# Tuning a minibinder against an Agathobaculum Mov34/MPN/PAD-1 family protein

The target was a Mov34/MPN/PAD-1 family protein from Agathobaculum, or possibly one domain of it.

Target sequence: MYISPKVLTEIMDTIGRQKPECGGILAADQNGGIADYYFDADAGVGNATYIPSRLPIQDFVRKHWSGPALRFCGVVHSHPPCSPCVPSNVDIQMACRIMRANRMERLYLLIVQGEKCRLFCVAAHGKDELSSCIEEKIET

Starting minibinder sequence: MSRRRRIRPYRIRVVIQDPDGDSWLEADVVVDERGRVRMIVYGRRITPAMFRLLRRILRELGVRLQ

Here is the predicted structure of the unmutated complex.
């Protein structure tokens, strides 16, 4: 999965410089690579799982990601040092709720911890009423 | 014979869960350069449907279970 180096730099300059957990949203370009990022500055601060700020995010997506060039494809958030650098069951449940609300069959989760990040694809399997989460290699 | 062909070794981690996250499966799969598969499966309240989905996912990824 391609991720723009500019997007990775912006993520580390925002999410990477704050106490976990904080996050933002990602968009894919027409080639399917992650090419844009919006930092969710209004998200609550705490030790709980990152919860996206619904109204600012919806407004941003409508204004900036409603055209054919970019589409919402994922969520990025940080984990504290004591947590594994993988999505929790709660993170996967959040991804599934987002996918359902937006009629998406897959959603990318990017987990930031310290100076590293790992990318995962959550997919819905509607016939089985199950979801899967599989790590994807980051390419720049 | 196709099994003489060397491949690059790789690792796959698959998590499968129901909508509520009450039942879940995690599989750690290692494929060596000869195509031999080692898999560790663990989870909570694992169902037959989760194993069927796991097998389908691994098949789509080109992993042959023995």
């Amino acid at each position: 999965m391609y991720i723009s180096p500019k997007v990775l730099t912006e993520i580390m300059d925002t999410i990477g410089r704050q106490k976990p957990e904080c996050g933002g949203i990602l968009a894919a370009d027409q080639n399917g690579g992650i090419a844009d990022y919006y930092f969710d500055a209004d998200a609550g601060v705490g030790n709980a799982t990152y919860i996206p700020s619904r109204l600012p995010i919806q407004d941003f997506v409508r204004k900036h990601w409603s055209g054919p060039a970019l589409r919402f494809c994922g969520v990025v958030h940080s984990h504290p040092p004591c947590s594994p650098c993988v999505p929790s069951n709660v993170d996967i449940q959040m991804a599934c709720r987002i996918m359902r609300a937006n009629r998406m069959e897959r959603l990318y989760l990017l987990i930031v911890q310290g100076e590293k990040c790992r990318l995962f694809c959550v997919a819905a399997h509607g016939k089985d009423e199950l979801s899967s989460c599989i790590e994807e290699k980051i390419e720049t | 014979m196709s099994r003489r062909r060397r491949i690059r070794p790789y690792r796959i981690r698959v998590v499968i869960q129901d909508p509520d996250g009450d039942s879940w499966l995690e599989a750690d799969v290692v494929v060596d350069e000869r195509g031999r598969v080692r898999m560790i499966v663990y989870g909570r309240r694992i169902t037959p449907a989760m194993f069927r989905l796991l097998r389908r996912i691994l098949r789509e990824l080109g992993v042959r279970l023995q």

Every structure and binding effect described here was predicted by computation, and none was measured.

## The binder's helix and first strand

The first mutant was I57L. In the starting design, I57 sat on the binder's helix and only grazed the target's H125, S132 and I134. Given a leucine there, the binder was predicted to bind far worse. The complex could no longer be modelled with confidence, and such light contacts do not explain so large a loss. The starting design remained the parent, meaning the best design so far and the basis for the next mutant.

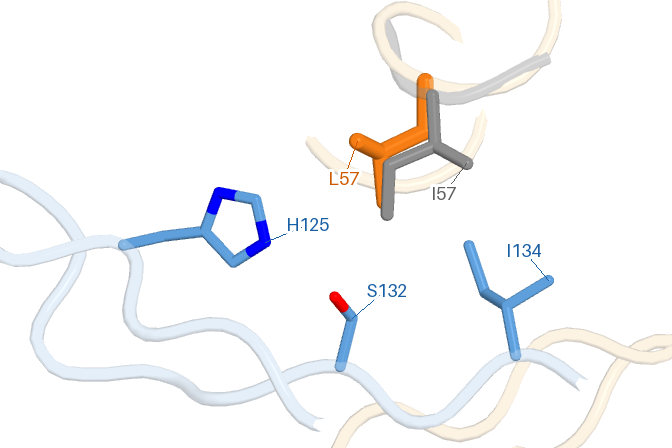
I57L laid onto the parent's pose beside target H125, S132 and I134, with the old side chain in gray, the new one in orange and target residues in blue. Each close-up shows one of several predicted models, with close polar atoms joined by dashes; the text counts only contacts that most of the models share.

Q17D changed the binder's first strand. Q17 rested against the target's I92, hydrogen bonded to the backbone of N89, and paired with S131 through its own backbone. Predicted affinity after the substitution turned out far lower, and again no reliable pose emerged. Aspartate is shorter than glutamine and negatively charged, so it may have been a poor neighbour for the greasy I92.

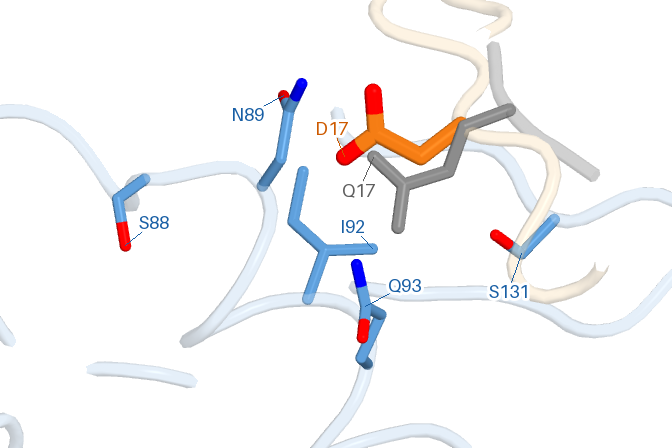
Q17D laid onto the parent's pose, with target S88, N89, I92, Q93 and S131.

Back on the helix, L61K replaced a leucine that just brushed the target's I134. The substitution improved predicted binding. K61 settled against I134, a reminder that lysine has a long hydrocarbon stem that can cover a nonpolar residue while its charged tip stays in water. Whether that contact caused the gain was uncertain. L61K was carried forward in the new parent.

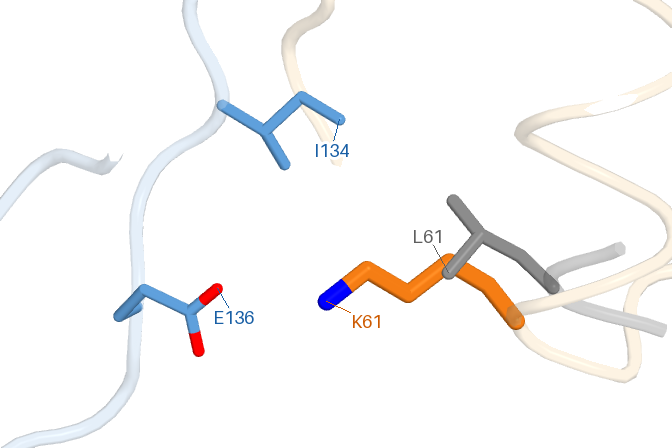
L61K with target I134 and E136.

## The face formed by target H125, L130 and I134

L53R altered a helix residue that lay against the target's H125 and L130. With arginine there, the binder's computed affinity fell sharply. R53 still touched H125, hydrogen bonded to it and formed a salt bridge with the target's D128, while the binder's P19 picked up a contact with E129. But position 53 no longer packed against L130, and the new polar interactions apparently could not make up for the leucine's fit.

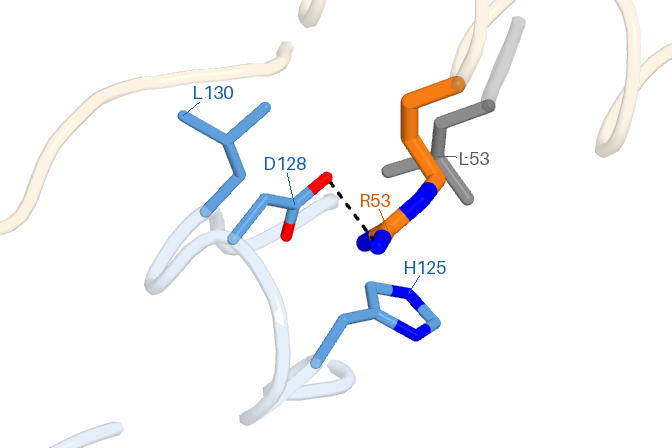
L53R with target H125, D128 and L130.

I12M lengthened a side chain on the binder's first strand that made only glancing contact with the target's I134. By the model's reckoning, this mutant was about as good a binder as the parent. Methionine touched I134 just as lightly, which suggested that the position lay at the margin of the interface. The parent kept I12.

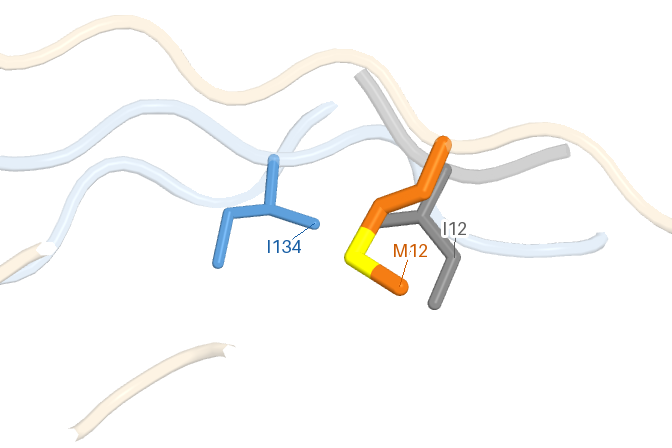
I12M with target I134.

L53E put a negative charge in place of the leucine that covered the target's H125 and L130. In the predictions, it looked like a much worse binder than the parent. E53 touched H125 and hydrogen bonded to it, and the binder's P19 again met the target's E129. As with arginine, the packing against L130 was gone. Either sign of charge seemed a poor exchange for leucine.

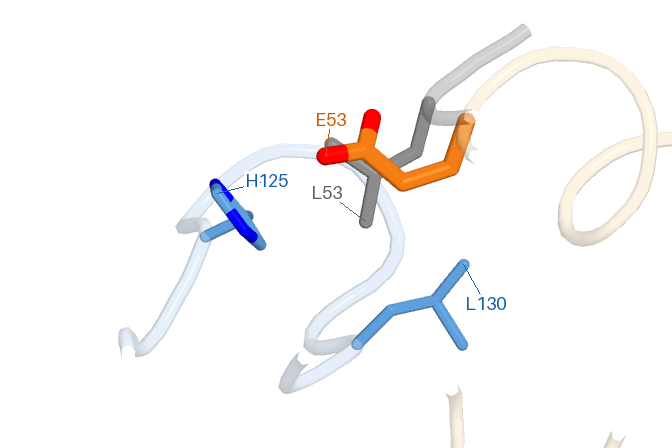
L53E with target H125 and L130.

L53F offered the same target pair, H125 and L130, an aromatic ring. Given this substitution, the binder was expected to bind far worse. Yet F53 packed against both residues, and the contact between binder P19 and target E129 appeared once more, so the contacts alone did not account for the drop. The likeliest reading was that shape mattered as well as hydrophobicity, and that a broad, flat ring fitted less well than leucine.

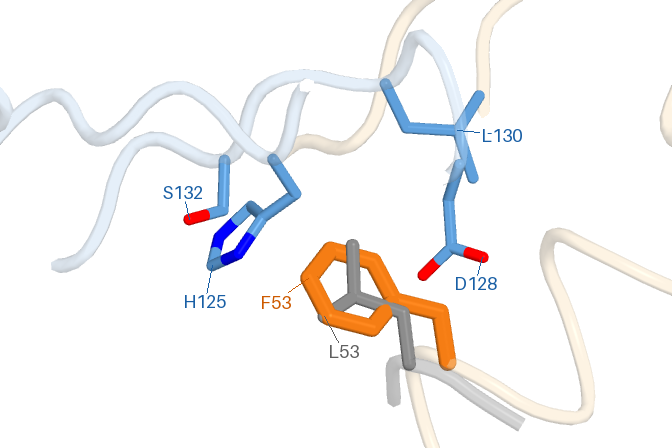
L53F with target H125, D128, L130 and S132.

## The strand pairing and the target helix beside it

V15H changed a residue on the binder's first strand whose side chain leaned on the target's I92 and whose backbone hydrogen bonded to that of C133. Modelled affinity following V15H turned out higher. Histidine preserved both interactions and also packed against C133. Its ring may have filled the space beside the paired strands a little better than valine, though the cause was not certain. V15H joined L61K in the parent.

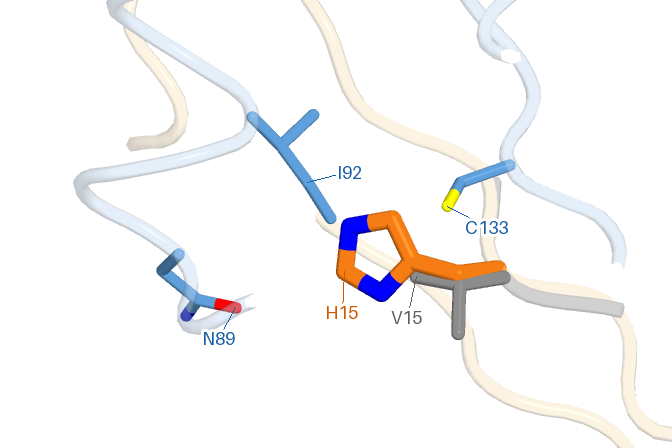
V15H with target N89, I92 and C133.

Q17F came two residues along the same strand. In the current parent, Q17 touched the target's I92 and made a backbone hydrogen bond with S131. The substitution strengthened predicted binding. F17 kept those interactions and spread across C96, S131 and S132, reaching both the target's helix and its strand. A nonpolar ring probably suited the surface around I92 and C96 better than an amide did.

The neighbours adjusted too. The binder's P19 came to rest on the target's L130, and D20 exchanged a backbone hydrogen bond to Q93 for a salt bridge with R100, while H15 lost touch with I92. Some of the gain may have come from this rearrangement. The parent now carried V15H/Q17F/L61K.

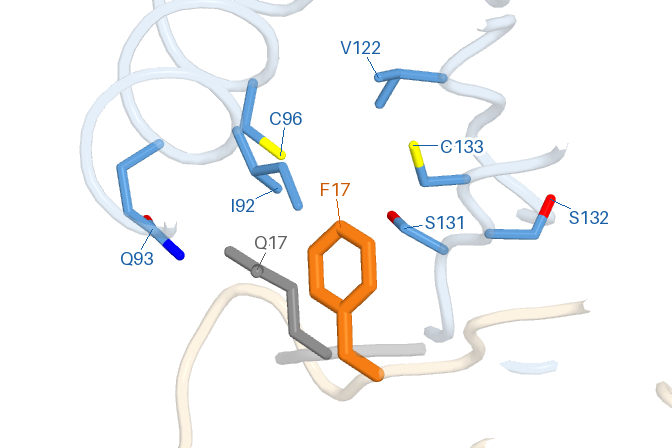
Q17F with target I92, Q93, C96, V122, S131, S132 and C133.

## Around target L130 and I134

L53K was made in this updated parent, where L53 still lay against the target's H125 and L130. With lysine, the predicted affinity fell. K53 packed against L130, hydrogen bonded to its backbone and formed a salt bridge with D128, but it let go of H125.

The effects spread well beyond the helix. The binder's R13 gained contacts with the target's V86 and F120, and its R11 came close to the like-charged R118. The binder-to-target pairs H15–C133, P19–L130 and D20–R100 lost their side-chain contacts. Lysine's stem may have partly imitated leucine, though its milder penalty could also have reflected the different parent.

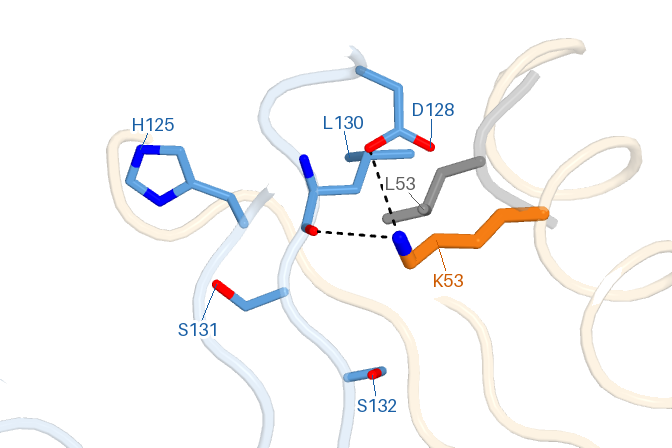
L53K with target H125, D128, L130, S131 and S132.

I12V trimmed the strand residue that skimmed the target's I134. The model rated the mutant about level with the parent. V12 had no lasting contact with the target, and since methionine had also made little difference, this side chain probably contributed little. The substitution was not kept.

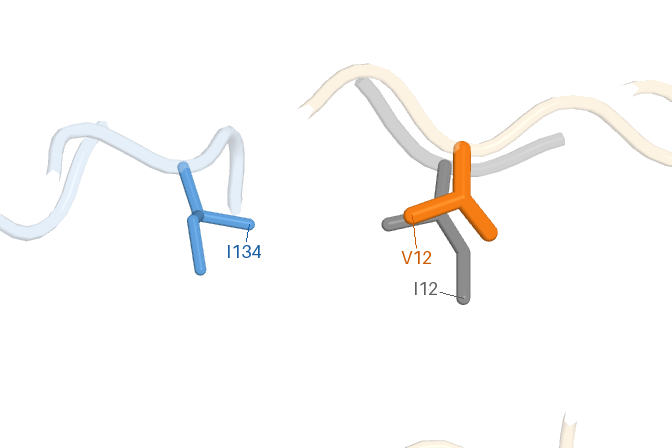
I12V with target I134.

K61I replaced the helix lysine that rested on the target's I134. Computationally, it looked like neither a better nor a worse binder than the parent. I61 made no steady contact with the target, so the packing of K61 against I134 seemed dispensable in this background. That left the earlier gain from L61K without a clear explanation, and the parent retained its lysine.

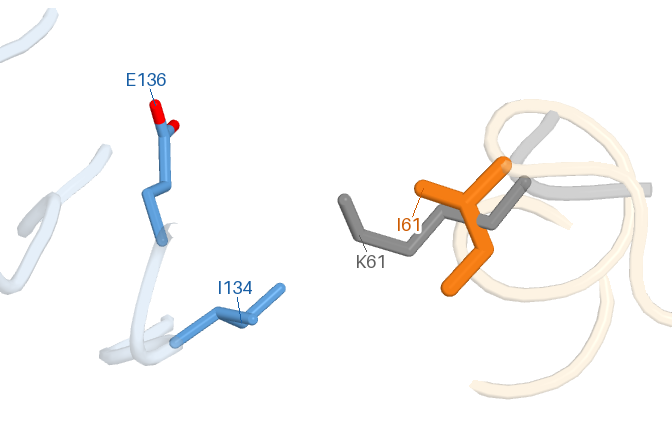
K61I with target I134 and E136.

## Along target I92, C96 and R100

F17Y added a hydroxyl to the binder ring that packed against the target's I92, C96, S131 and S132. Given tyrosine, the binder was predicted to bind far worse. Y17 hydrogen bonded to the target's N89 and kept both the I92 contact and the backbone bond to S131, but no longer packed against C96, S131 or S132. The hydroxyl's need for a polar partner may have drawn the ring out of its seat. Of the residues tried here, only phenylalanine, which has no polar group to satisfy, was seen to reach C96.

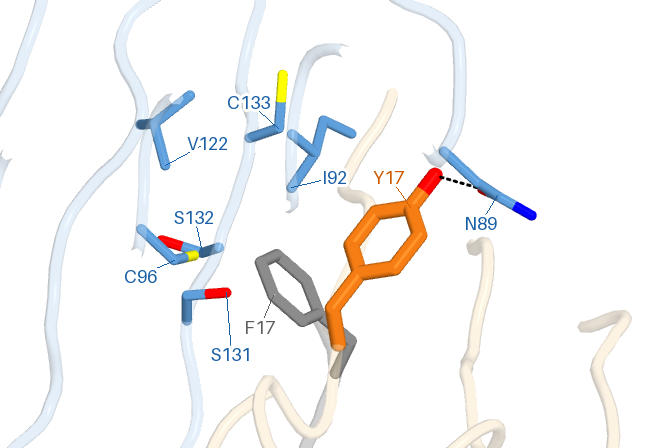
F17Y with target N89, I92, C96, V122, S131, S132 and C133.

D20E lengthened the acidic residue in the binder's loop that formed a salt bridge with the target's R100. Computed affinity after the change turned out essentially the same. E20 made the same salt bridge, presumably because the loop and the flexible arginine could absorb an extra methylene group. D20 stayed in the parent.

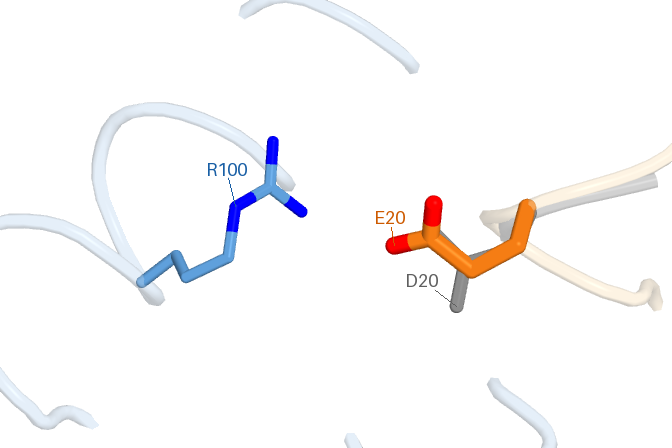
D20E with target R100.

H15S shrank the strand residue that packed against the target's C133 and hydrogen bonded to it through the backbone. It had no appreciable effect on predicted binding. Serine lost the packing but kept the backbone bond, so the strand pairing appeared to matter more here than the ring. Whatever histidine had offered over valine, it was not essential with F17 in place. The parent kept H15.

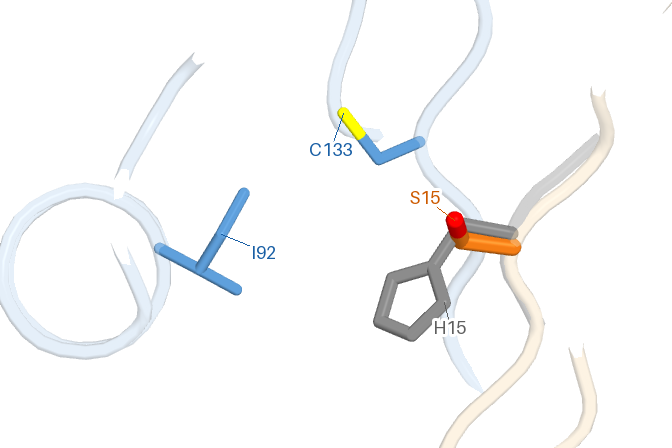
H15S with target I92 and C133.

## The helix, loop and strand around the target's sheet

I57S put a small polar residue on the binder's helix, where I57 by now packed against the target's I134. With serine, the modelled affinity stayed about where it was, and the parent was unchanged. S57 only grazed H125 and I134. The binder's R13 gained contacts with the target's V86 and F120 and a backbone hydrogen bond to E135, while H15 stopped packing on C133 and I16 came away from L130.

These gains and losses may have cancelled. It was striking that serine was tolerated where leucine had fared so badly, but the two were tested in different parents, and the contacts did not explain the contrast.

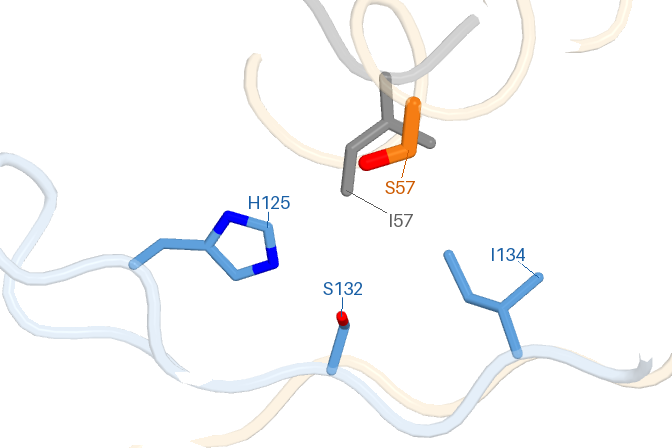
I57S with target H125, S132 and I134.

D20T removed the charge from the loop residue that paired with the target's R100. By the model's reckoning, this was a weaker binder than the parent. T20 found no steady partner, and the binder's H15 and P19 lost their packing against the target's C133 and L130. Together with the tolerance for glutamate, this suggested that the negative charge mattered more than side-chain length, perhaps by holding the loop in place.

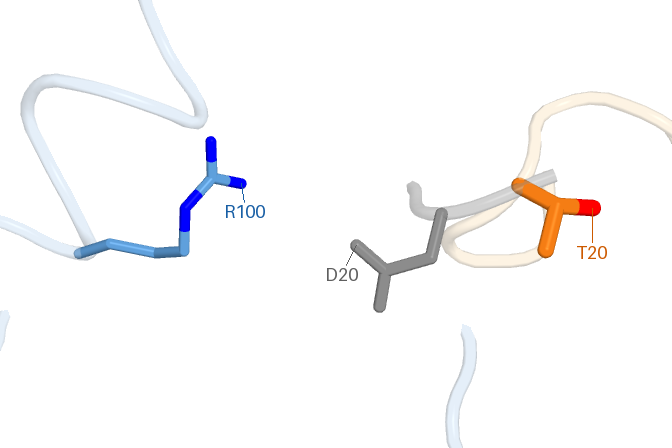
D20T with target R100.

L53S cut back the helix leucine that covered the target's H125 and L130. The mutant looked like a far poorer binder than the parent in the predictions. S53 scarcely reached L130, and the binder's P19 also slipped off that residue. Serine probably left the patch underfilled. Small, charged and aromatic replacements had all fallen short, which pointed to a need for both leucine's shape and its nonpolar character.

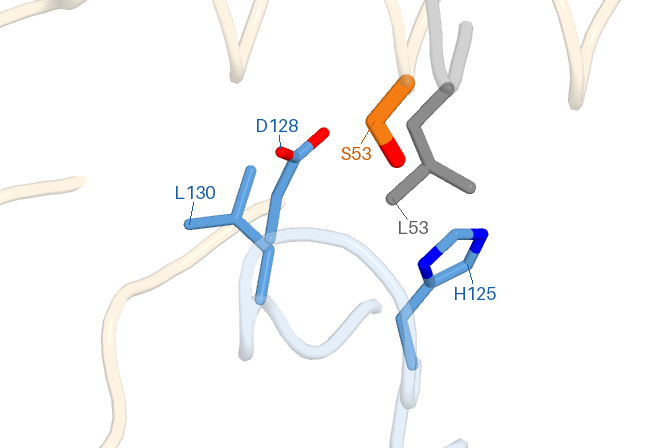
L53S with target H125, D128 and L130.

I16Y enlarged a residue on the binder's first strand that also packed against the target's L130. Given this substitution, the binder was expected to bind much worse. Y16 still touched L130, but the binder shifted on the target. Its R56 gained a hydrogen bond to H125, while F17 stopped packing against S131 and S132, and P19 left L130. The bulky ring probably could not fit without displacing its neighbours.

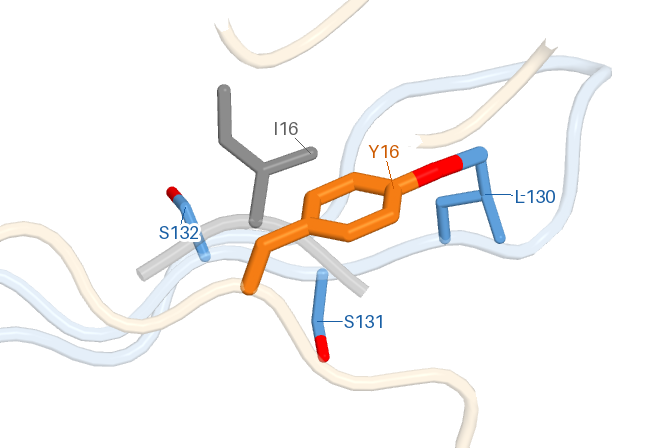
I16Y with target L130, S131 and S132.

## What the target wants from a binder

The best design overall carried V15H/Q17F/L61K. It was predicted to bind far better than the starting design, and its interface was modelled with confidence.

Final sequence: MSRRRRIRPYRIRVHIFDPDGDSWLEADVVVDERGRVRMIVYGRRITPAMFRLLRRILREKGVRLQ

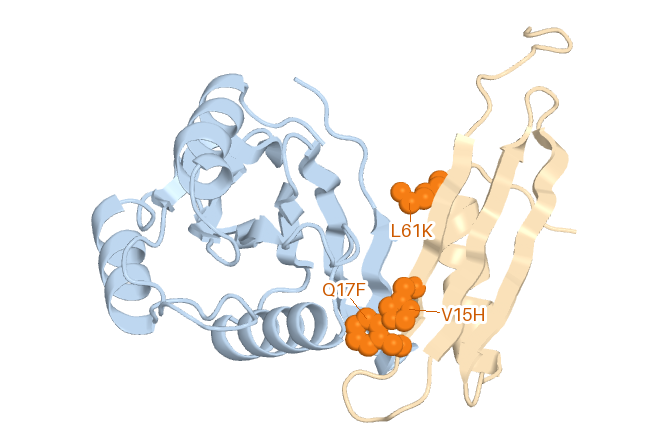
The whole final complex, with the target in pale blue, the binder in pale orange and the side chains that differ from the start as orange spheres.

The predictions favor a binder that pairs its strand with the target's, through backbone hydrogen bonds from positions 15 and 17 to C133 and S131. Position 17 does best with phenylalanine, lying against the target's I92 and C96. Position 20 needs an acid, either aspartate or glutamate, facing the target's R100.

They also favor close nonpolar packing around the target's L130, supplied by the binder's I16, P19, M50 and L53, with leucine preferred over every alternative tried at 53. The binder's R56 pairs with the target's D128 and its V14 packs on I134, though neither was varied. The side chains at binder positions 12, 15 and 61 look more forgiving, while tolerance at 57 may depend on the rest of the design.

The changes to avoid, according to the predictions, are aspartate or tyrosine at binder position 17, tyrosine at 16, loss of the charge at 20, any charged, tiny or aromatic residue at 53, and possibly leucine at 57. On this target, a new hydrogen bond or salt bridge did not repay the loss of well-fitted nonpolar packing.